# Designing a minibinder against a CBM2 domain-containing protein

The target is a CBM2 domain-containing protein from Micromonospora.

Target sequence: MLTASYRLQSADADSIQAELVVRNGTGGPIEWQLDLAFSAEVTGLRASSGPGVSVSIKGGGRYLLSGSKPLAAGVTQTVQLRVSRTGGGDYPLGCVLNGSPCGTG

Starting minibinder: SKNLYKIGGVPFENFSKDDLENLYSEISEHVKEGKEEGLSAREIMDILLKKLEKYYKDFSKEQRTEFMIMAMIVLKENGLPFAFNNQ

Computed backbone of the complex, before any changes:
């Protein structure tokens, strides 16, 4: 199963640092896209990852993250997130990974 | 006018205002019913996903994504956070 987790590392009044972990538990390589929805008080998101990641701004605190290349079976990709904001909570309100809800145990 | 409608501070661009209001109301009803029955956030989401597949087969990929995000927002509004929130 393809999964994602979001681990808060630190949070200030105007910024969030978090670690996003994408794990490919499927039997083969997979391209992944992650739709993250924060409140509209989030004003920016930057993402970095050694294997590469891109961010598309959808507006109103919504961001589409894509791995730059397919994630091999059994492999984990760690993405560092830096989120700018004027308010709102420290966690996304919504999370959809390759068309499926993500994030809960 | 109302070309862009927001729920929980999140814009939903792939539905008309009327359709969005109807979906929000329907999702809210199911979340409240599930909460009263003692269901978990995951159990309620699974019910909503079954309805998505059964009754909204014609939704685009973007509409399905927005349905799920809306469901997560409504769950949080009812004290049942789904995405990345701990007990």
């Amino acid at each position: 199963m393809l999964t994602a987790s979001y681990r808060l590392q630190s949070a200030d009044a105007d910024s969030i640092q978090a670690e996003l972990v994408v794990r490919n538990g499927t039997g083969g390589p997979i391209e992944w896209q992650l739709d993250l929805a924060f409140s509209a008080e989030v004003t920016g998101l930057r993402a970095s990852s050694g294997p590469g990641v891109s961010v598309s701004i959808k507006g109103g605190g919504r961001y589409l993250l894509s791995g730059s290349k397919p994630l091999a079976a059994g492999v984990t990709q760690t993405v560092q997130l830096r989120v700018s904001r004027t308010g709102g909570g420290d966690y996304p309100l919504g999370c959809v990974l390759n068309g499926s809800p993500c994030g809960t145990g | 006018s109302k070309n862009l409608y927001k729920i929980g501070g999140v814009p939903f661009e792939n539905f008309s205002k009327d359709d969005l209001e109807n979906l929000y109301s329907e999702i809210s009803e199911h979340v409240k019913e599930g909460k009263e029955e003692g269901l978990s956030a995951r159990e309620i989401m699974d019910i909503l996903l079954k309805k998505l597949e059964k009754y909204y087969k014609d939704f685009s990929k973007e509409q399905r994504t927005e349905f799920m995000i809306m469901a997560m927002i409504v769950l949080k509004e009812n004290g049942l956070p789904f995405a990345f929130n701990n007990q």

All structures here are computer models, and every effect on binding is predicted from them rather than measured.

## Binder helices 2 and 3

Round 1 makes M72W + K76F in the binder, and the predicted effect is strongly negative relative to the parent, meaning the best design so far. In the parent, helix 3 lays M72 against the target's G94, C95 and P101, and K76 against its L93. The variant cannot be placed reliably on the target. Two rigid aromatic side chains may be too bulky here, though their effects cannot be separated.

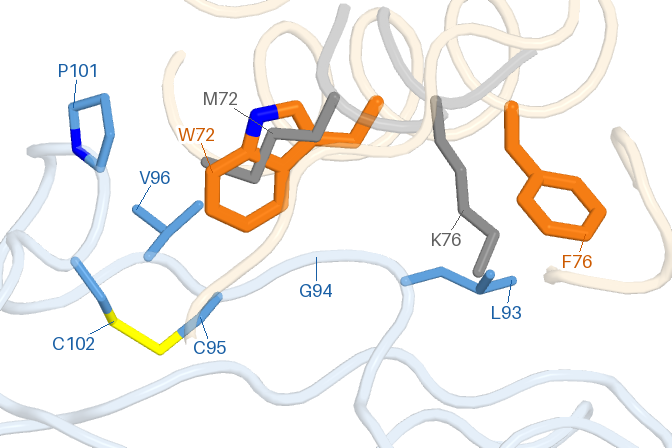
M72W + K76F near target L93 through V96, P101 and C102, with old side chains in gray, new ones in orange and target residues in blue. In every panel, a dashed line is a polar contact in that particular model; the description keeps to bonds found in a majority of the models.

Round 2 introduces L52Q in helix 2, and the variant is predicted to bind more tightly. Neither leucine nor glutamine keeps contact with the target, so the effect is presumably indirect. Elsewhere, the binder's P11 backbone gains a hydrogen bond to target R62, its E66 settles against that arginine, and its R42 bonds to the backbone of target C102. Binder G9 loses its backbone bond to target A40, and binder F84 its packing with target S5 and Y6. This variant becomes the parent.

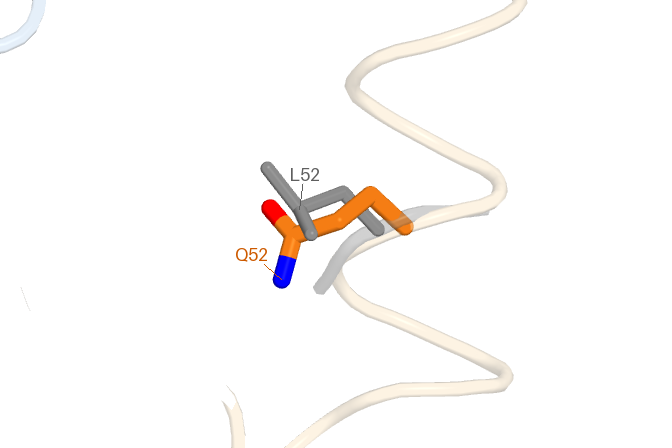
L52Q, with no target residue near enough to draw.

With R42S, round 3 yields a design predicted to bind more weakly. In helix 2, arginine reaches the backbone of target C102 and rests on T104; serine is probably too short for either. The newly gained contacts of binder P11 and E66 with target R62 also disappear. The parent stays.

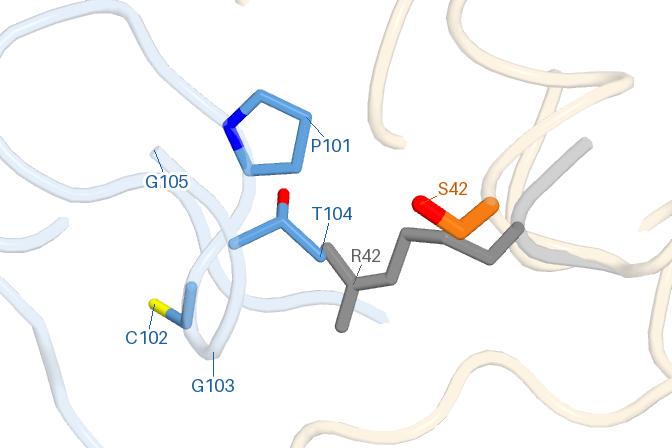
R42S beside target P101 through G105.

Round 4 tests K76R alone, and the predicted effect is negative. Arginine retains lysine's contact with target L93 and adds a hydrogen bond to the backbone of P92. However, binder R42 loses its bond to target C102, and binder F84 its backbone bond to target Y6. A new hydrogen bond must be weighed against what shifts elsewhere, and this one is not kept.

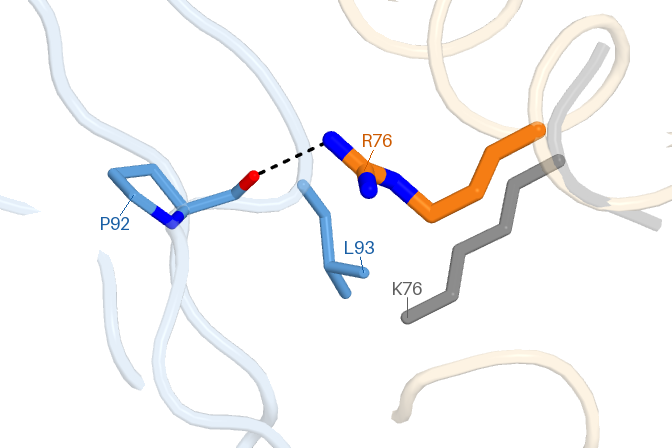
K76R next to target P92 and L93.

In round 5, I73N is predicted to bind much more weakly. The helix 3 isoleucine only grazes target L93, and asparagine makes no lasting contact, yet the binder adopts a different pose. A plausible inference is that this hydrophobic side chain supports the binder's own structure or its seating on the target.

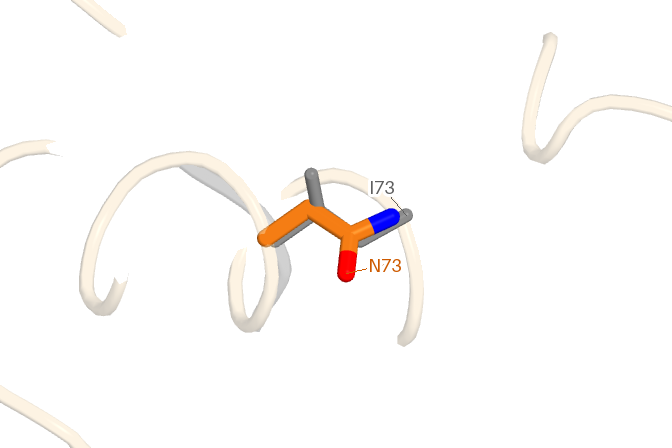
I73N, with the old binder laid onto the new pose and no target residue close enough to show.

Round 6 combines K51F + K76R, with a negative predicted effect. Position 51 in helix 2 stays clear of the target as either residue. Binder R76 again bonds to the backbone of target P92, but no longer lies against L93, and the hydrogen bonds from binder P11 and R42 are lost. The outcome resembles that of K76R alone, so K51F offers no evident rescue.

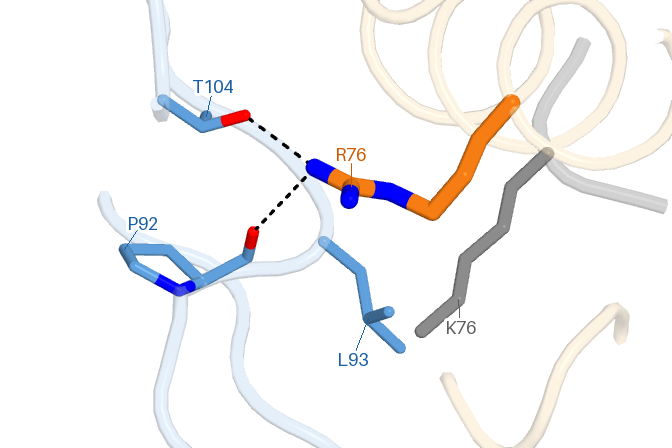
K76R with target P92, L93 and T104.

The K76Y variant of round 7 is predicted to bind far more weakly. Tyrosine still meets target L93, but binder F84 loses both its contact with that leucine and its backbone bond to target Y6, and binder R42 lets go of target C102. New packing elsewhere does not compensate. The ring may crowd F84, which would also fit the result with phenylalanine in round 1. The round 2 design remains the parent.

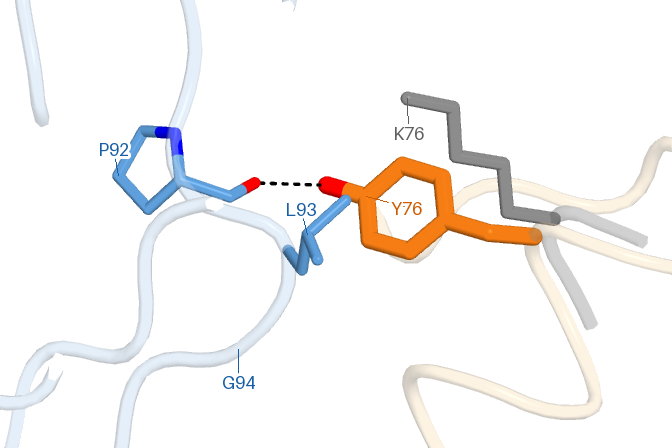
K76Y beside target P92, L93 and G94.

## The binder's loops and position 72

Round 8 changes the C-terminal loop with F84M + N86T, and the predicted effect is strongly negative. Binder F84 lies across target P92, L93, G94, C95 and C102. Methionine keeps the backbone bond to target Y6 but gives up L93 and C102, suggesting that a broad ring covers this patch better than a thin chain. Binder T86 gains a hydrogen bond to target S5, which N86 only brushes. This round alone cannot apportion the loss.

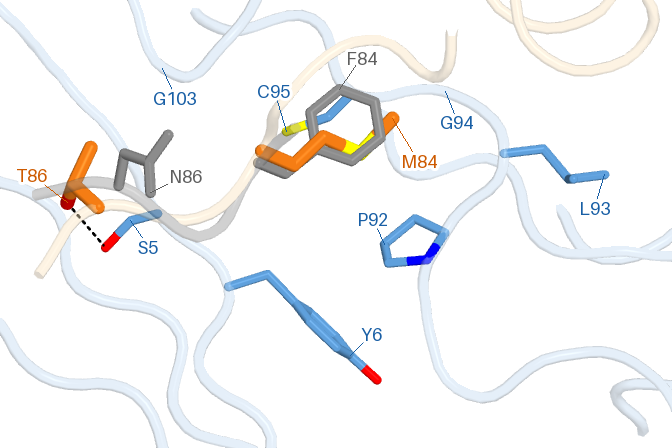
F84M + N86T among target S5, Y6, P92 through C95 and G103.

For F12M + M72S in round 9, the prediction is weaker binding. Loop position 12 loses a marginal contact with target R62. At position 72, methionine spans target G94, C95, V96 and P101, whereas serine only skims L93 and G94. Leaving this largely nonpolar surface uncovered is the likelier cause, although F12M may contribute.

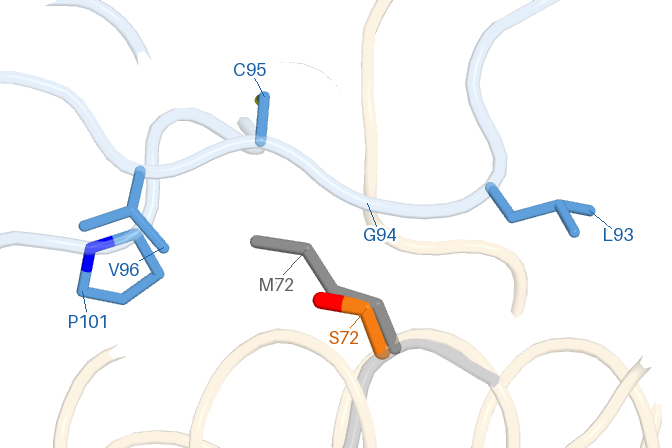
M72S facing target L93 through V96 and P101.

Round 10 brings P11Y, whose predicted effect is negative. Tyrosine preserves this loop's backbone bond to target R62 and its contact with G60, but trades packing against R62 for packing against A40. Proline restricts the backbone, so it may hold the loop in a shape that suits the target. The parent keeps P11.

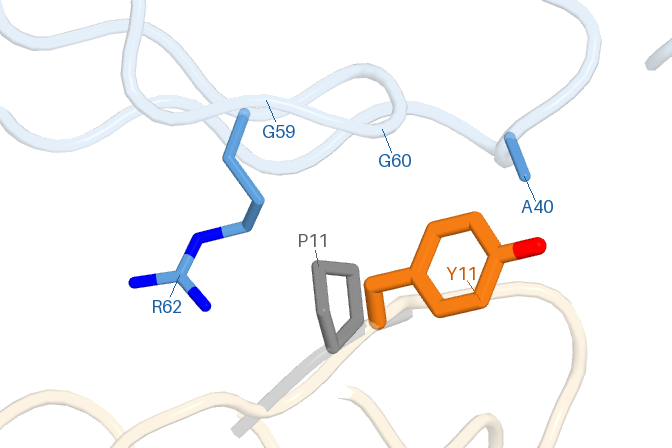
P11Y near target A40, G59, G60 and R62.

Round 11 takes N86T by itself, and predicted binding is essentially unchanged. Threonine replaces faint contacts around target S5 and G103 through G105 with hydrogen bonding to the backbone of Y6. Meanwhile binder P11 loses its bond to target R62, and binder F84 its contact with target L93. N86T is not adopted, but its neutrality points to F84M as the main cause of the loss in round 8.

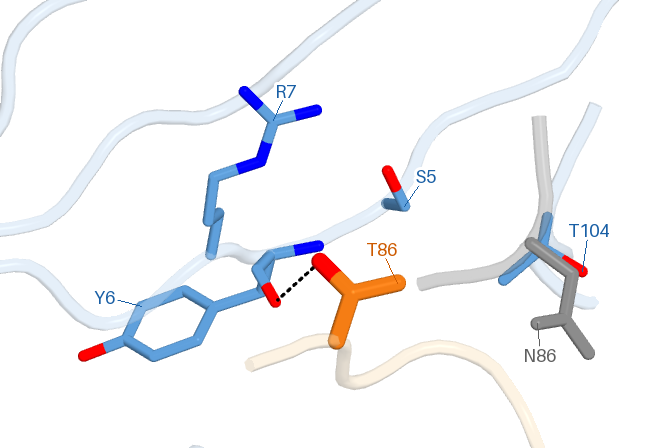
N86T with target S5, Y6, R7 and T104, the old binder laid onto the new pose.

Round 12, M72F + Q87R, gives a variant predicted to bind more weakly. Phenylalanine reaches target G94, C95 and P101 but misses V96, and the binder's terminal residue loses its slight touch on target T104. A rigid ring may follow this surface less well than methionine, though Q87R could share the responsibility. The parent is unchanged.

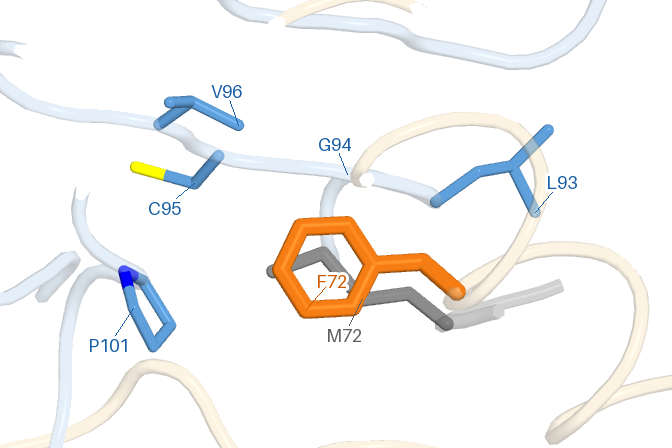
M72F against target L93 through V96 and P101.

## The face of helix 3

Round 13 makes E66V, and the predicted effect is strongly negative. The binder's glutamate lies against target R62 and forms a salt bridge with it; with valine, no dependable bound arrangement emerges. Valine cannot pair with the positive charge and is also less favorable in a helix, and either could matter.

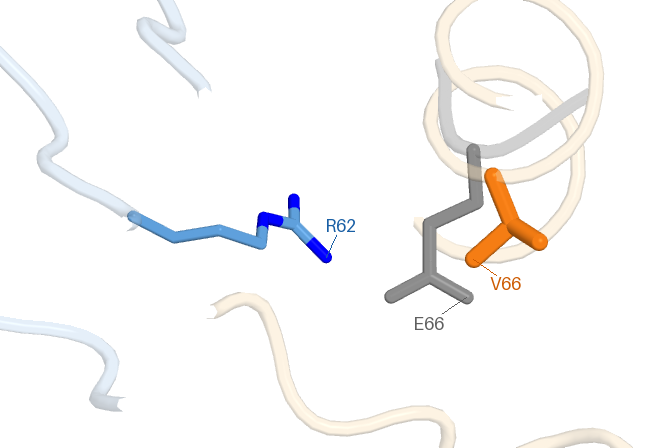
E66V opposite target R62, with the variant laid onto the earlier design's pose.

Much weaker binding is predicted for I69D in round 14. Isoleucine sits against target A37, a small nonpolar residue on a strand, and the aspartate variant finds no convincing pose. Burying a carboxylate costs it its contacts with water, and the nearby target D35 may repel it as well.

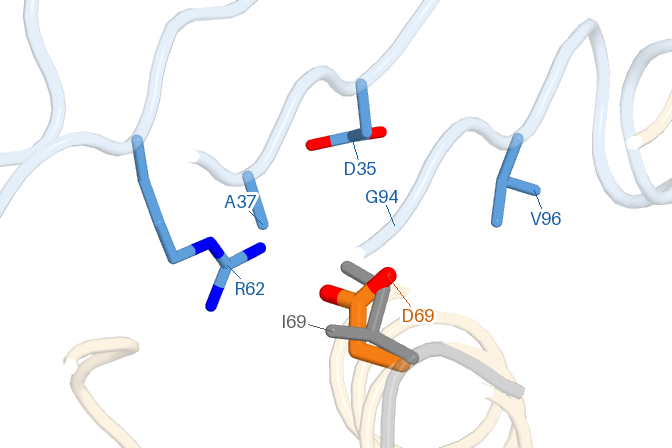
I69D with target D35, A37, R62, G94 and V96, the variant laid onto the earlier design's pose.

Round 15 pairs M72V + A83N, for a large negative predicted effect. In the parent, M72 stretches from target G94 to P101, while loop residue A83 lightly touches target C102 and G103. The variant's placement is too uncertain to assign contacts. Valine may lack the necessary reach, but like every replacement of M72 so far it comes with a second substitution.

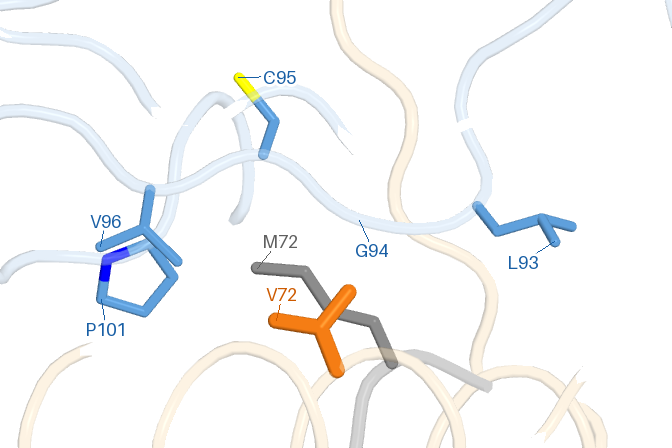
M72V near target L93 through V96 and P101.

Round 16 introduces M68I + K76R, and the design is predicted to bind more tightly. Isoleucine keeps methionine's contacts with target V96, S100 and P101 but drops G99. Arginine touches target L93 and bonds to the backbone of P92. Binder F82 shifts from target P101 toward G103 and T104, binder A41 meets target G105, and binder R42 loses its bond to target C102.

Because K76R alone was unfavorable in the same parent, the gain probably comes from M68I or from the combination. The more compact isoleucine may let the helix sit differently, though the contacts do not establish this. Both substitutions pass into the new parent.

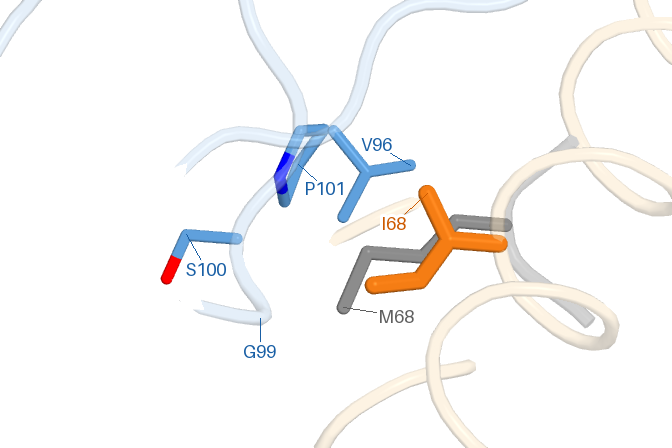
M68I beside target V96, G99, S100 and P101.

## Helices 1 and 2 and the flanking loops

In round 17, E36A leaves predicted binding about the same. This helix 1 position has no persistent contact with the target before or after, so its charge appears to matter little to the interface. The parent retains E36.

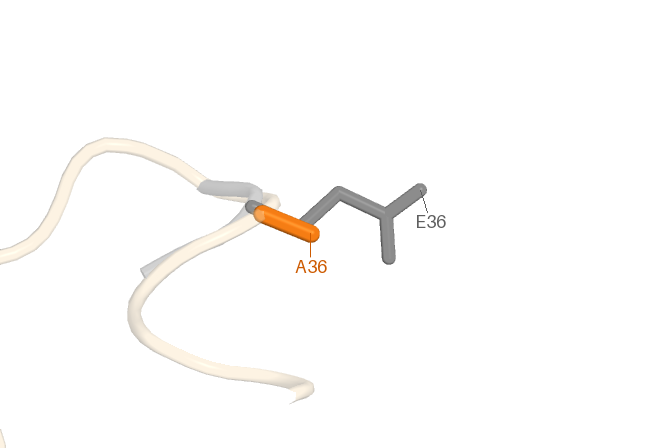
E36A, with no target residue within drawing range.

The predicted effect of L49A in round 18 is strongly negative. Leucine extends from helix 2 to target P101, and alanine falls short. Binder I68 also loses target S100, and binder P11 its bond to target R62. Proline's ring offers a nonpolar surface, so shortening the leucine probably opens a gap there and may loosen the binder's helices too. L49 stays.

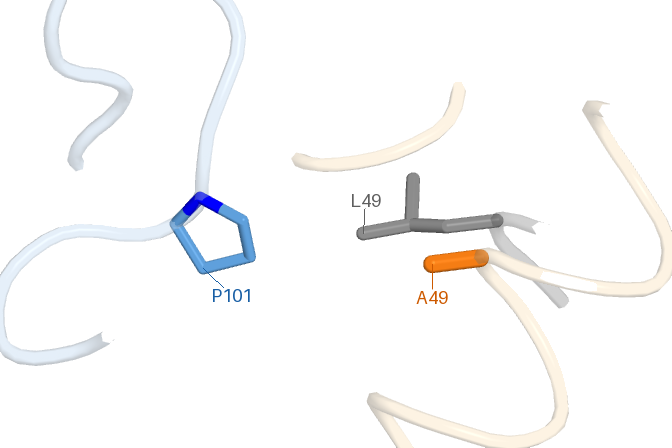
L49A opposite target P101.

Round 19 makes S40L + F82Y, both in binder loops, and tighter binding is predicted. Position 40 loses a faint contact with target G105. Tyrosine keeps phenylalanine's contact with target T104 and exchanges G103 for P101 and G105. Farther away, binder E13 forms a salt bridge with target K58, and binder R64 and I68 close against target G99, while binder A41 loses target G105 and binder A83 its backbone bond to target T104. F82Y has the more direct role at the interface, but neither substitution is tested alone. Both are kept.

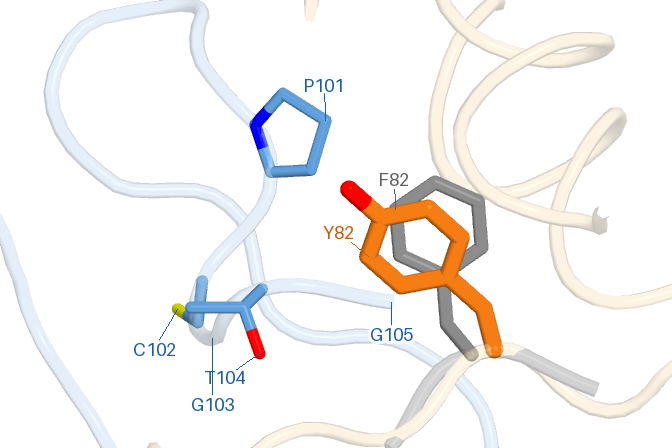
F82Y alongside target P101 through G105.

## The interface as a whole

The round 19 design is the best overall. It carries S40L + L52Q + M68I + K76R + F82Y, has a confidently modelled interface, and is predicted to bind much more tightly than the starting design.

Final minibinder: SKNLYKIGGVPFENFSKDDLENLYSEISEHVKEGKEEGLLAREIMDILLKKQEKYYKDFSKEQRTEFIIMAMIVLRENGLPYAFNNQ

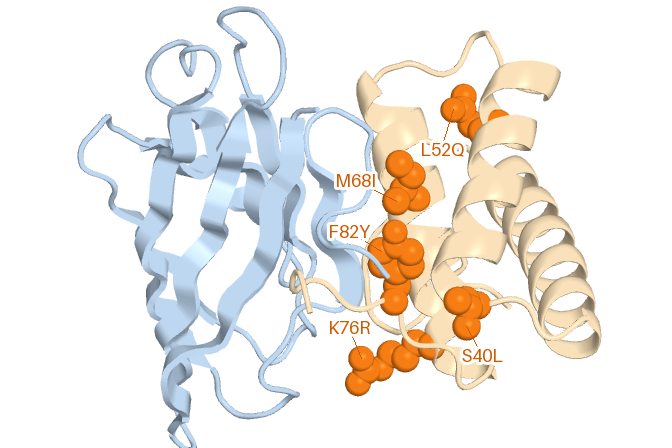
The final complex, with the target in pale blue, the binder in pale orange and side chains that differ from the start as orange spheres.

The predictions favor nonpolar coverage of the target's L93–V96 strand and P101 loop. The binder supplies this with a flexible methionine at 72, isoleucine at 68 and a full-length leucine at 49, joined by M45. Beside them, binder I69 covers target A37, and I73 appears to provide hydrophobic support.

At one edge, the models favor an acidic side chain at binder 66 to pair with target R62, and proline at binder 11 to rest against it. Binder E13 adds a salt bridge to target K58. At the other edge, they favor phenylalanine at binder 84, lying over target P92–C95 with its backbone bonded to Y6. Tyrosine at binder 82 covers target P101, T104 and G105, although its benefit is seen only together with S40L. Binder 76 suits a long, flexible, basic residue, with arginine favored only alongside M68I.

The predictions argue against aromatic rings at binder 76, a charge at 69, a polar residue at 73, shortening 42 or 49, and giving up the acid at 66 or the rings at 11 and 84. Replacing M72 also looks unfavorable, with the caution that it is never changed alone.